Nanobody design against a putative pterin-4-alpha-carbinolamine dehydratase

The target, a putative pterin-4-alpha-carbinolamine dehydratase from Pseudomonadota: MSPVLAGADRAAALASLSGWVERDDGSSLFREFVFRDFAEAFAFMTQVALAAERLEHHPDWTNRWNRVEITLSTHESGGLTERDIALAHEIDRAAL

The starting nanobody, with residues numbered sequentially along the chain: EVQLVESGGGLVQAGGSLRLSCVASGITFGDGLQAWYRQPPGNERDWVATIFRGVPAYADSVKGRFTVSRDNAKNTLYLQMNSLEPEDTATYYCWDARNGIWGQGTLVTVSS

A model of the two together, with the target as the first chain:
């Protein structure tokens, strides 16, 4: 079980990200992605799915047409962990 | 006790290369998240690169020039820095997220 990021370590981890919004009193990260059409949104989700399996950490997400809303959290730990940070980076890379 | 020790910093001409090392003692890096940060003179500490389970991520300013890697047998994190620019001048810090541990830093100075 990954430890919860706290204090300066949490700040350092979050400084590595841009475009993600803290939610649930800082226990989750949220980002919305908007694409040209459904095909691009679905292709993005497919890339994220492969990364999630590789990292053994999975997003909570919705897709409506060309929009994908993604929430990252580590429920079992009760806060953000290194796994959330790593997946956020992979999601951002897939969106390029 | 638990510590991370960076080495490999120094003075290098623009366009040159350096390889930084960060050796962990008292803990093992394992498959956790490690990162490199840098603090330019008079500025805040900036994120450089992250590696987690063998998958790296990079700040835009270093993409294509820097490579982060980890050798678990040597319990060592590396940062290969190529095509160095004066803007890369900073103290570079190693960080292990799982244990919340920072190294003392190693100074890199890139001259024009």
């Amino acid at each position: 079980m990954s430890p919860v990021l706290a204090g300066a370590d949490r700040a350092a981890a979050l400084a590595s990200l841009s475009g993600w919004v803290e939610r649930d009193d800082g226990s989750s990260l949220f980002r919305e992605f908007v694409f040209r059409d459904f095909a691009e949104a679905f292709a993005f989700m497919t890339q994220v799915a492969l990364a999630a399996e590789r990292l053994e950490h999975h997003p909570d997400w919705t897709n409506r047409w060309n929009r994908v809303e993604i929430t990252l959290s580590t429920h079992e730990s009760g806060g953000l962990t290194e796994r959330d940070i790593a997946l956020a980076h992979e999601i951002d890379r897939a969106a390029l | 006790e638990v510590q991370l020790v960076e080495s490999g910093g120094g003075l290098v001409q623009a366009g040159g290369s350096l390889r930084l090392s960060c050796v962990a003692s008292g803990i093992t890096f394992g498959d956790g998240l490690q990162a490199w940060y840098r603090q330019p003179p008079g500025n805040e500490r900036d994120w450089v690169a992250t590696i987690f389970r063998g998958v790296p991520a990079y700040a835009d300013s270093v993409k294509g020039r820097f490579t982060v890697s980890r050798d678990n047998a040597k319990n060592t994190l590396y940062l290969q820095m190529n095509s160095l620019e004066p803007e890369d001048t900073a103290t570079y810090y190693c960080w292990d997220a799982r244990n919340g541990i920072w190294g003392q830093g190693t100074l890199v100075t890139v001259s024009s």

All structures and binding outcomes here are computational predictions, and none has been measured.

Which direction does binding move with F29L? Sharply downward in the prediction, so the starting design remains the baseline. The binder's Phe29, in CDR1, has no steady contact with the target, yet the leucine mutant cannot be placed reliably. Contacts do not explain this, though the ring may support the shape of its own loop.

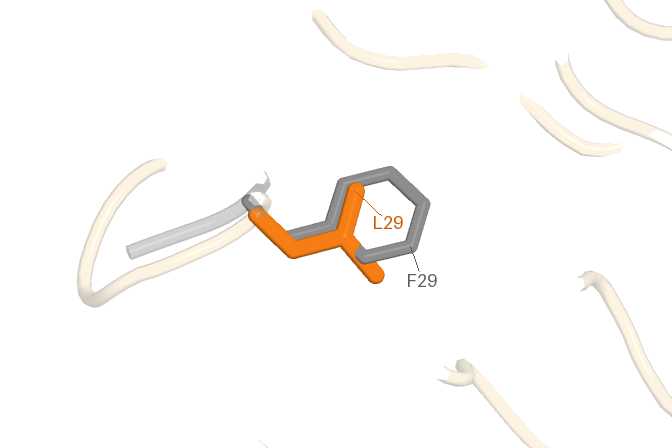
F29L, with no target residue near enough to draw; close-ups show the old side chain in gray, the new one in orange and target residues in blue. The close-ups each come from a single predicted structure, whose polar contacts are dashed; only those that persist from model to model count as bonds in the text.

How should G32H/G100L rank against the baseline? Above it in predicted binding, and this mutant becomes the baseline. Both glycines only graze the target. In CDR1, His32 now rests against the target's Glu82 and hydrogen-bonds to it, while Leu100 in CDR3 lies against the target's Pro3 and Asp9. The binder's Pro56 gains a backbone hydrogen bond to the target's Arg93, although its Val55 and Arg98 lose contacts, including the Arg98 salt bridge to Glu82. The new side chains plausibly fill empty space, but this mutant cannot divide the credit between them.

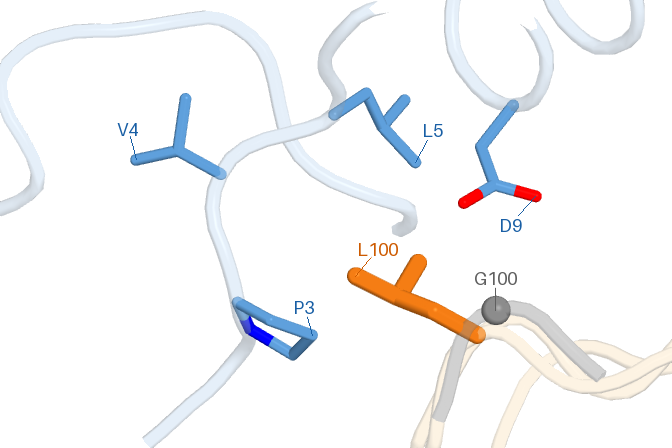
G100L beside the target's Pro3, Val4, Leu5 and Asp9.

Is F52I a stronger binder than the baseline, or a weaker one? A weaker one, by prediction. The Phe52 ring in CDR2 touches the target's Leu55, Glu82 and Ala86, whereas isoleucine meets Ala86 and His89. Despite some new packing elsewhere, the binder's His32 and Leu33 both lose their hydrogen bonds to Glu82. A shorter, branched side chain appears to let the binder shift away from that residue.

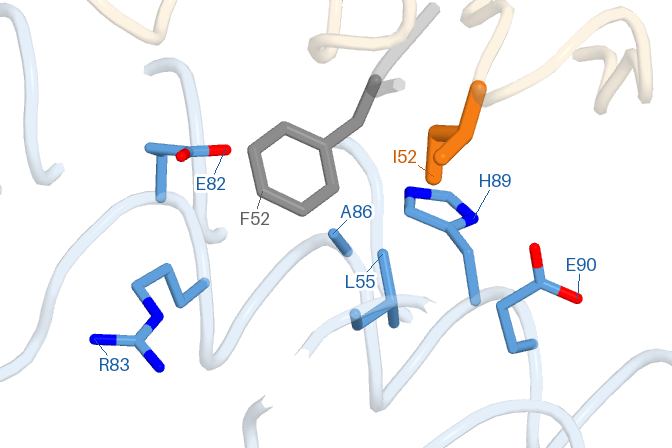
F52I among the target's Leu55, Glu82, Ala86 and His89.

Where does F52Y belong: stronger binder, weaker binder or no change? It is predicted to be stronger and is carried forward. Tyrosine keeps the ring and the same target partners, Leu55, Glu82 and Ala86, while the binder's Pro56 loses its bond to the target's Arg93. The contacts leave the gain unexplained, though a hydroxyl may suit the polar edge of this patch.

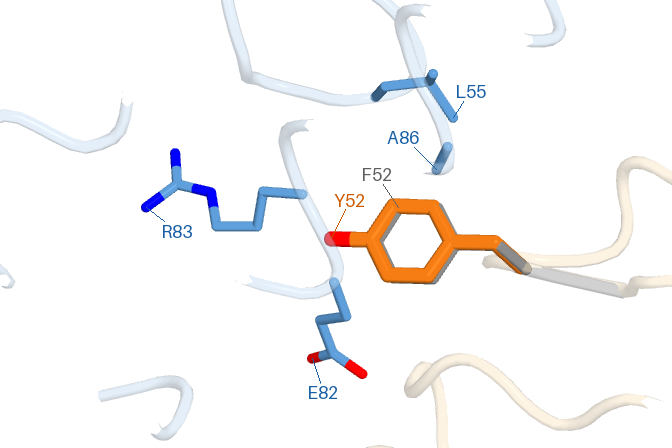
F52Y near the target's Leu55, Glu82, Arg83 and Ala86.

If the budget covers only mutants that improve binding, does L100G qualify? It does not, as predicted binding falls steeply. Glycine gives up the leucine's contact with the target's Pro3 and only brushes Asp9. The binder's Arg98 returns to Pro3, but its Trp95 loses the target's Leu5. This reversal isolates Leu100 and suggests that its nonpolar bulk helps hold CDR3 against the target's N-terminal segment.

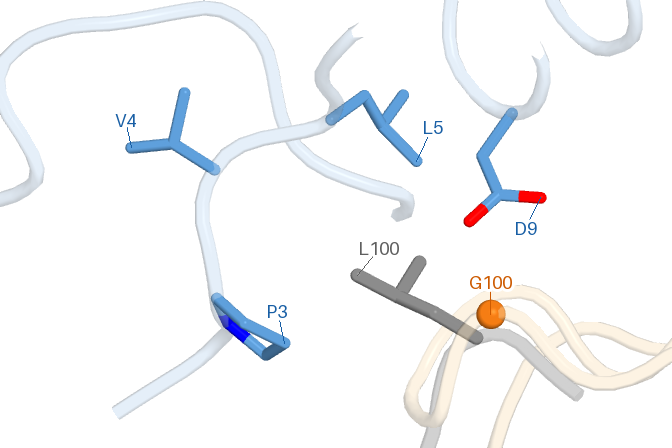
L100G beside the target's Pro3, Val4, Leu5 and Asp9.

Which way does A97R move binding? Far downward, according to the prediction. The binder's Ala97, in CDR3, sits just within reach of the target's Pro3 and Glu82, and with arginine no dependable bound arrangement emerges. A nearby acid might seem to invite a positive charge, but there is probably too little room for so long a side chain.

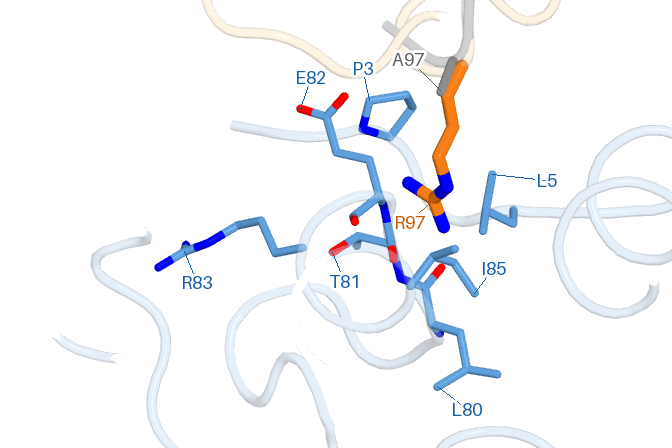
A97R laid onto the earlier design's pose, near the target's Pro3, Leu5, Glu82 and Ile85.

Where should W95M rank relative to the baseline? Far below it in predicted binding. Trp95 in CDR3 lies against the target's Leu5, Asp9 and Ala13 and hydrogen-bonds to Asp9. The methionine mutant has no trustworthy placement. Methionine is also hydrophobic, but it lacks the broad ring and its NH donor, and either or both may be needed here.

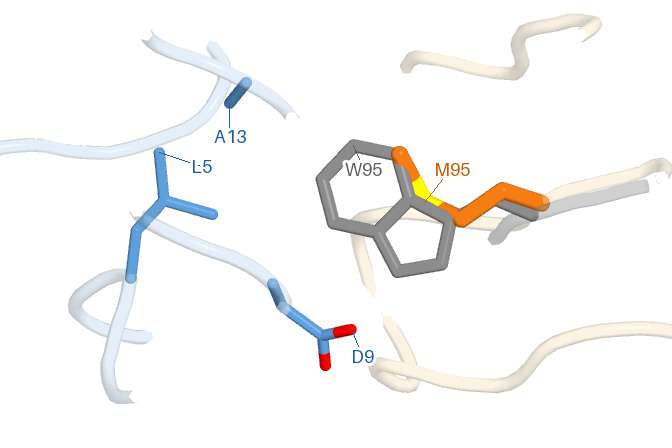
W95M beside the target's Leu5, Asp9 and Ala13.

Which better describes L33P, a stronger binder or a weaker one? A much weaker one, as computed, with no well-defined complex. Leu33 in CDR1 touches the target's Glu82 and Ile85 and bonds to Glu82 through its backbone. Proline has no backbone NH to donate and restricts the loop's shape, which probably spoils that arrangement.

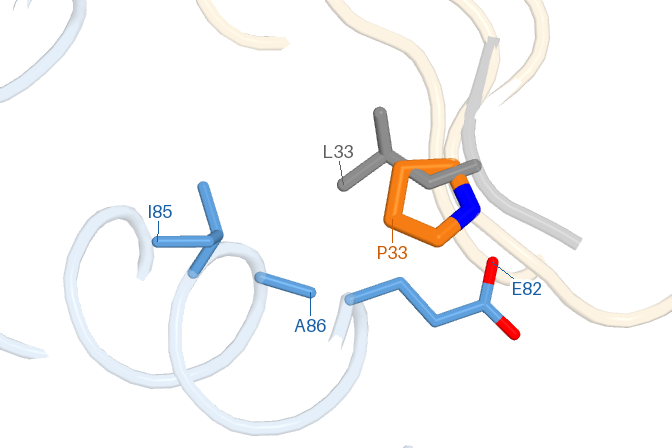
L33P laid onto the earlier design's pose, near the target's Glu82, Ile85 and Ala86.

Does L33F/V55I sort as stronger, weaker or unchanged? Much weaker in the prediction. The binder's Phe33 still touches the target's Glu82 and Ile85 and adds Ala86, but lacks the backbone bond. In CDR2, Ile55 reaches the target's Leu55, where valine only skimmed Arg54, Glu90 and Arg93. The binder's Pro56 regains its bond to Arg93, yet His32 and Tyr52 both lose Glu82. Extra bulk may pry the binder off this acid, although neither replacement can be blamed individually.

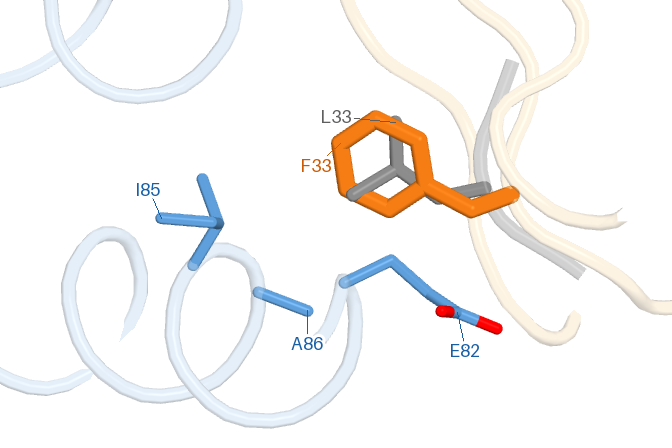
L33F beside the target's Glu82, Ile85 and Ala86.

With funds only for better binders, does Y52L/L100A make the cut? No, predicted binding drops heavily and the binder's position becomes uncertain. One replacement removes the ring that meets the target's Leu55, Glu82 and Ala86, and the other shortens the side chain covering its Pro3 and Asp9. Earlier mutants suggest that both could hurt, but their shares are unknown.

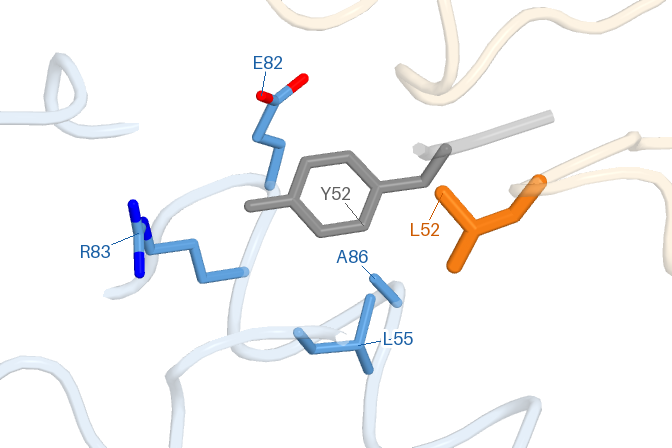
Y52L near the target's Leu55, Glu82, Arg83 and Ala86.

In which direction does A57I take binding? Steeply downward, as modelled. At this CDR2 position, isoleucine touches the target's His89 just as alanine does and finds no new partner. The binder's Leu33 picks up the target's Ala86, but Tyr52 loses Glu82. Branching close to the backbone may disturb the neighboring fit without offering anything in return.

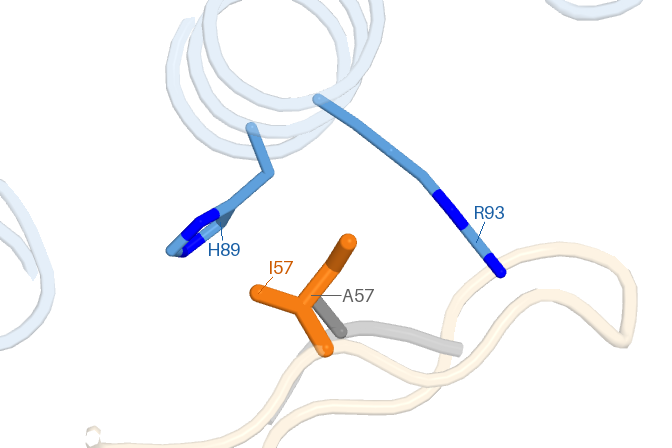
A57I beside the target's His89 and Arg93.

How does H32V/T50S rank against the baseline? Far lower in predicted binding, with no reliable docking. Valine cannot make the side-chain hydrogen bond that the binder's His32 forms with the target's Glu82. Thr50, in CDR2, only grazes the target's His89, and serine trims it by a methyl group. Losing histidine is the more obvious suspect, but the paired replacements leave the cause open.

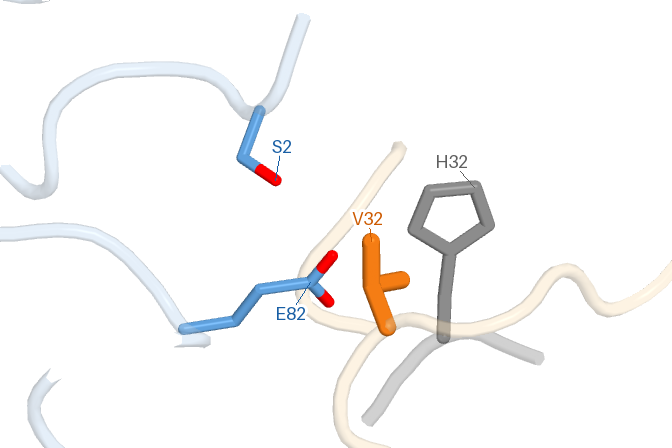
H32V laid onto the earlier design's pose, near the target's Ser2 and Glu82.

Is A57W better described as a stronger binder or a weaker one? A much stronger one, by prediction, and it becomes the baseline. Where alanine reaches only the target's His89, tryptophan spreads across Ala86, His89 and Glu90 and hydrogen-bonds to Glu90. The binder's Pro56 recovers its backbone bond to the target's Arg93, while its Arg53 lets go of the target's Leu55. A flat ring carrying an NH donor seems well matched to this helix face, offering coverage and a polar partner that isoleucine cannot.

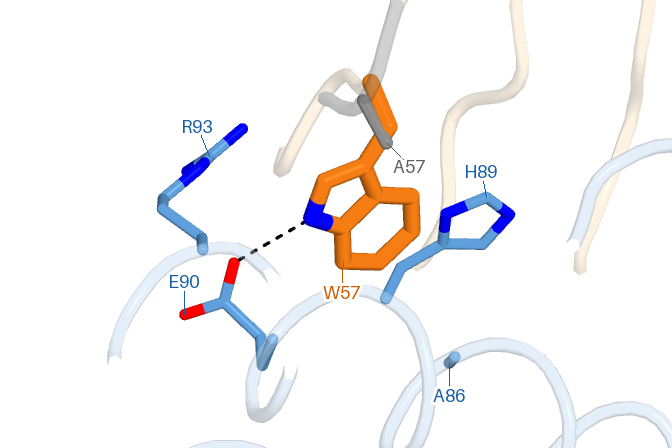
A57W beside the target's Ala86, His89, Glu90 and Arg93.

Which bin takes W57Q: stronger, weaker or no change? Weaker, by a wide predicted margin. Glutamine retains the target's His89 but loses Ala86 and Glu90. The binder's Tyr52 also loses Glu82, and Pro56 its bond to Arg93. The binder's Arg53 gains contact with the target's Leu55 and a bond to the backbone of Arg54, evidently too little to compensate. Being able to donate a hydrogen bond seems insufficient at position 57 without the ring.

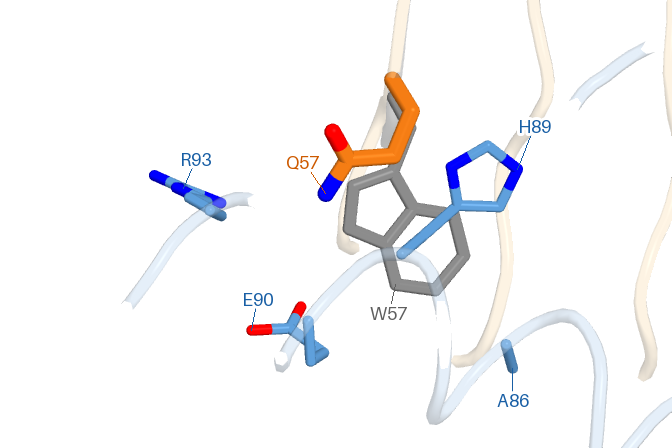
W57Q beside the target's Ala86, His89, Glu90 and Arg93.

Does Y52D earn a place in a budget reserved for improved binding? It does not, since predicted binding falls sharply and no convincing complex forms. Aspartate removes the binder's ring from the target's Leu55, Glu82 and Ala86. It would also put a negative charge near Glu82, so lost packing and repulsion may both contribute.

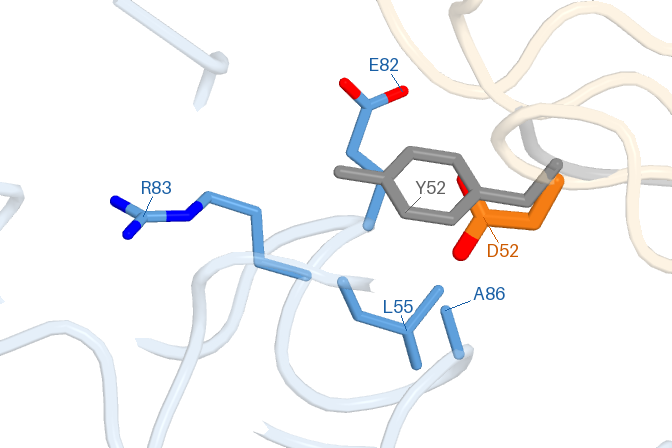
Y52D laid onto the earlier design's pose, near the target's Leu55, Glu82, Arg83 and Ala86.

Which direction does binding move with R98G? It stays about flat in the prediction, and the baseline keeps its arginine. Arg98 in CDR3 now only brushes the target's Met1, Pro3 and Glu82, and glycine still brushes Pro3 and Glu82. With its original salt bridge already gone, the side chain appears to contribute little.

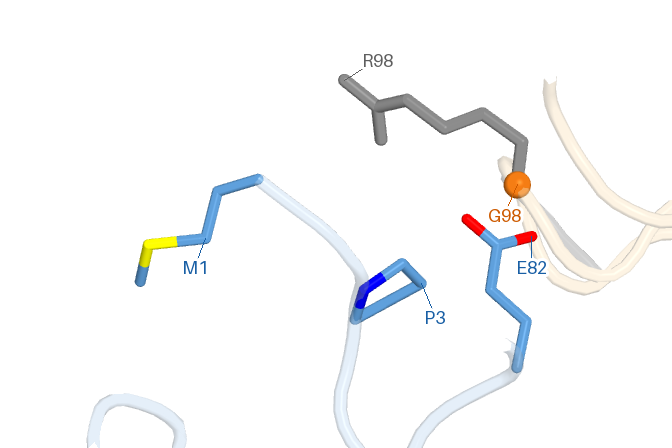
R98G near the target's Met1, Pro3 and Glu82.

How should W57M be ranked against the baseline? Far beneath it in predicted binding. Methionine touches the target's His89 but gives up Ala86, Glu90 and the hydrogen bond to Glu90. The binder's Leu33 gains Ala86, which does not make up the loss. A flexible hydrophobic chain apparently substitutes for the indole ring no more successfully than a polar one.

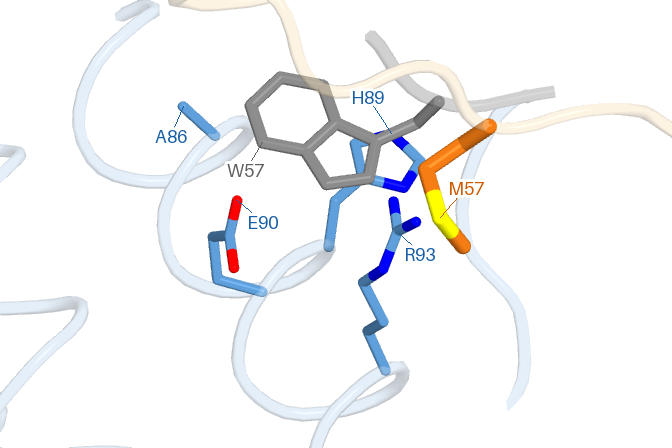
W57M beside the target's Ala86, His89, Glu90 and Arg93.

The best design overall carries G32H/F52Y/A57W/G100L. It has a confidently modelled interface and is predicted to bind far better than the start.

Its sequence: EVQLVESGGGLVQAGGSLRLSCVASGITFGDHLQAWYRQPPGNERDWVATIYRGVPWYADSVKGRFTVSRDNAKNTLYLQMNSLEPEDTATYYCWDARNLIWGQGTLVTVSS

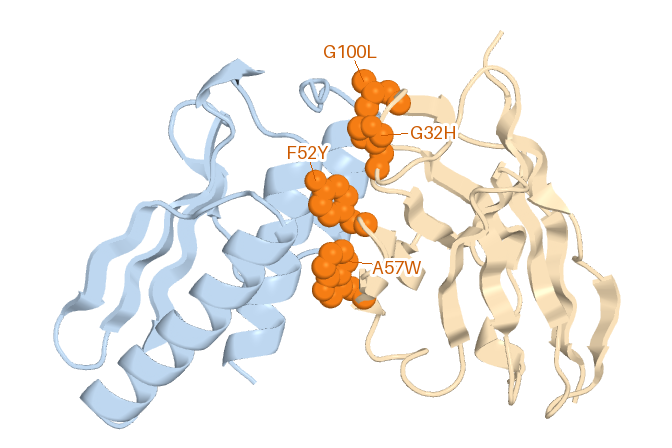
The whole final complex, with the target in pale blue, the binder in pale orange and the side chains that differ from the start as orange spheres.

Along the target's helix from Glu82 to Arg93, the predictions favor aromatic side chains in the binder's CDR2: tyrosine at 52, bridging to the target's Leu55, and tryptophan at 57, covering Ala86, His89 and Glu90 and bonding to Glu90. They also favor keeping the target's Glu82 engaged through the binder's His32 side chain and Leu33 backbone, although His32 is never tested alone. Near the target's N-terminus, they favor the binder's Trp95, bonded to Asp9, and the nonpolar bulk of Leu100 against Pro3. The binder's Tyr37, Trp47 and Trp102 in the framework, and its Arg53 salt bridge to the target's Glu56, also contribute contacts but go untested.

The predictions disfavor giving up the rings at binder positions 52, 57 and 95, putting proline at 33, arginine at 97 or glycine at 100, and swapping Phe29 for leucine even though it lies off the interface. Position 98 tolerates losing its side chain. Added contacts alone are a poor guide, since several mutants that gain packing while loosening their hold on the target's Glu82 are predicted to bind less well.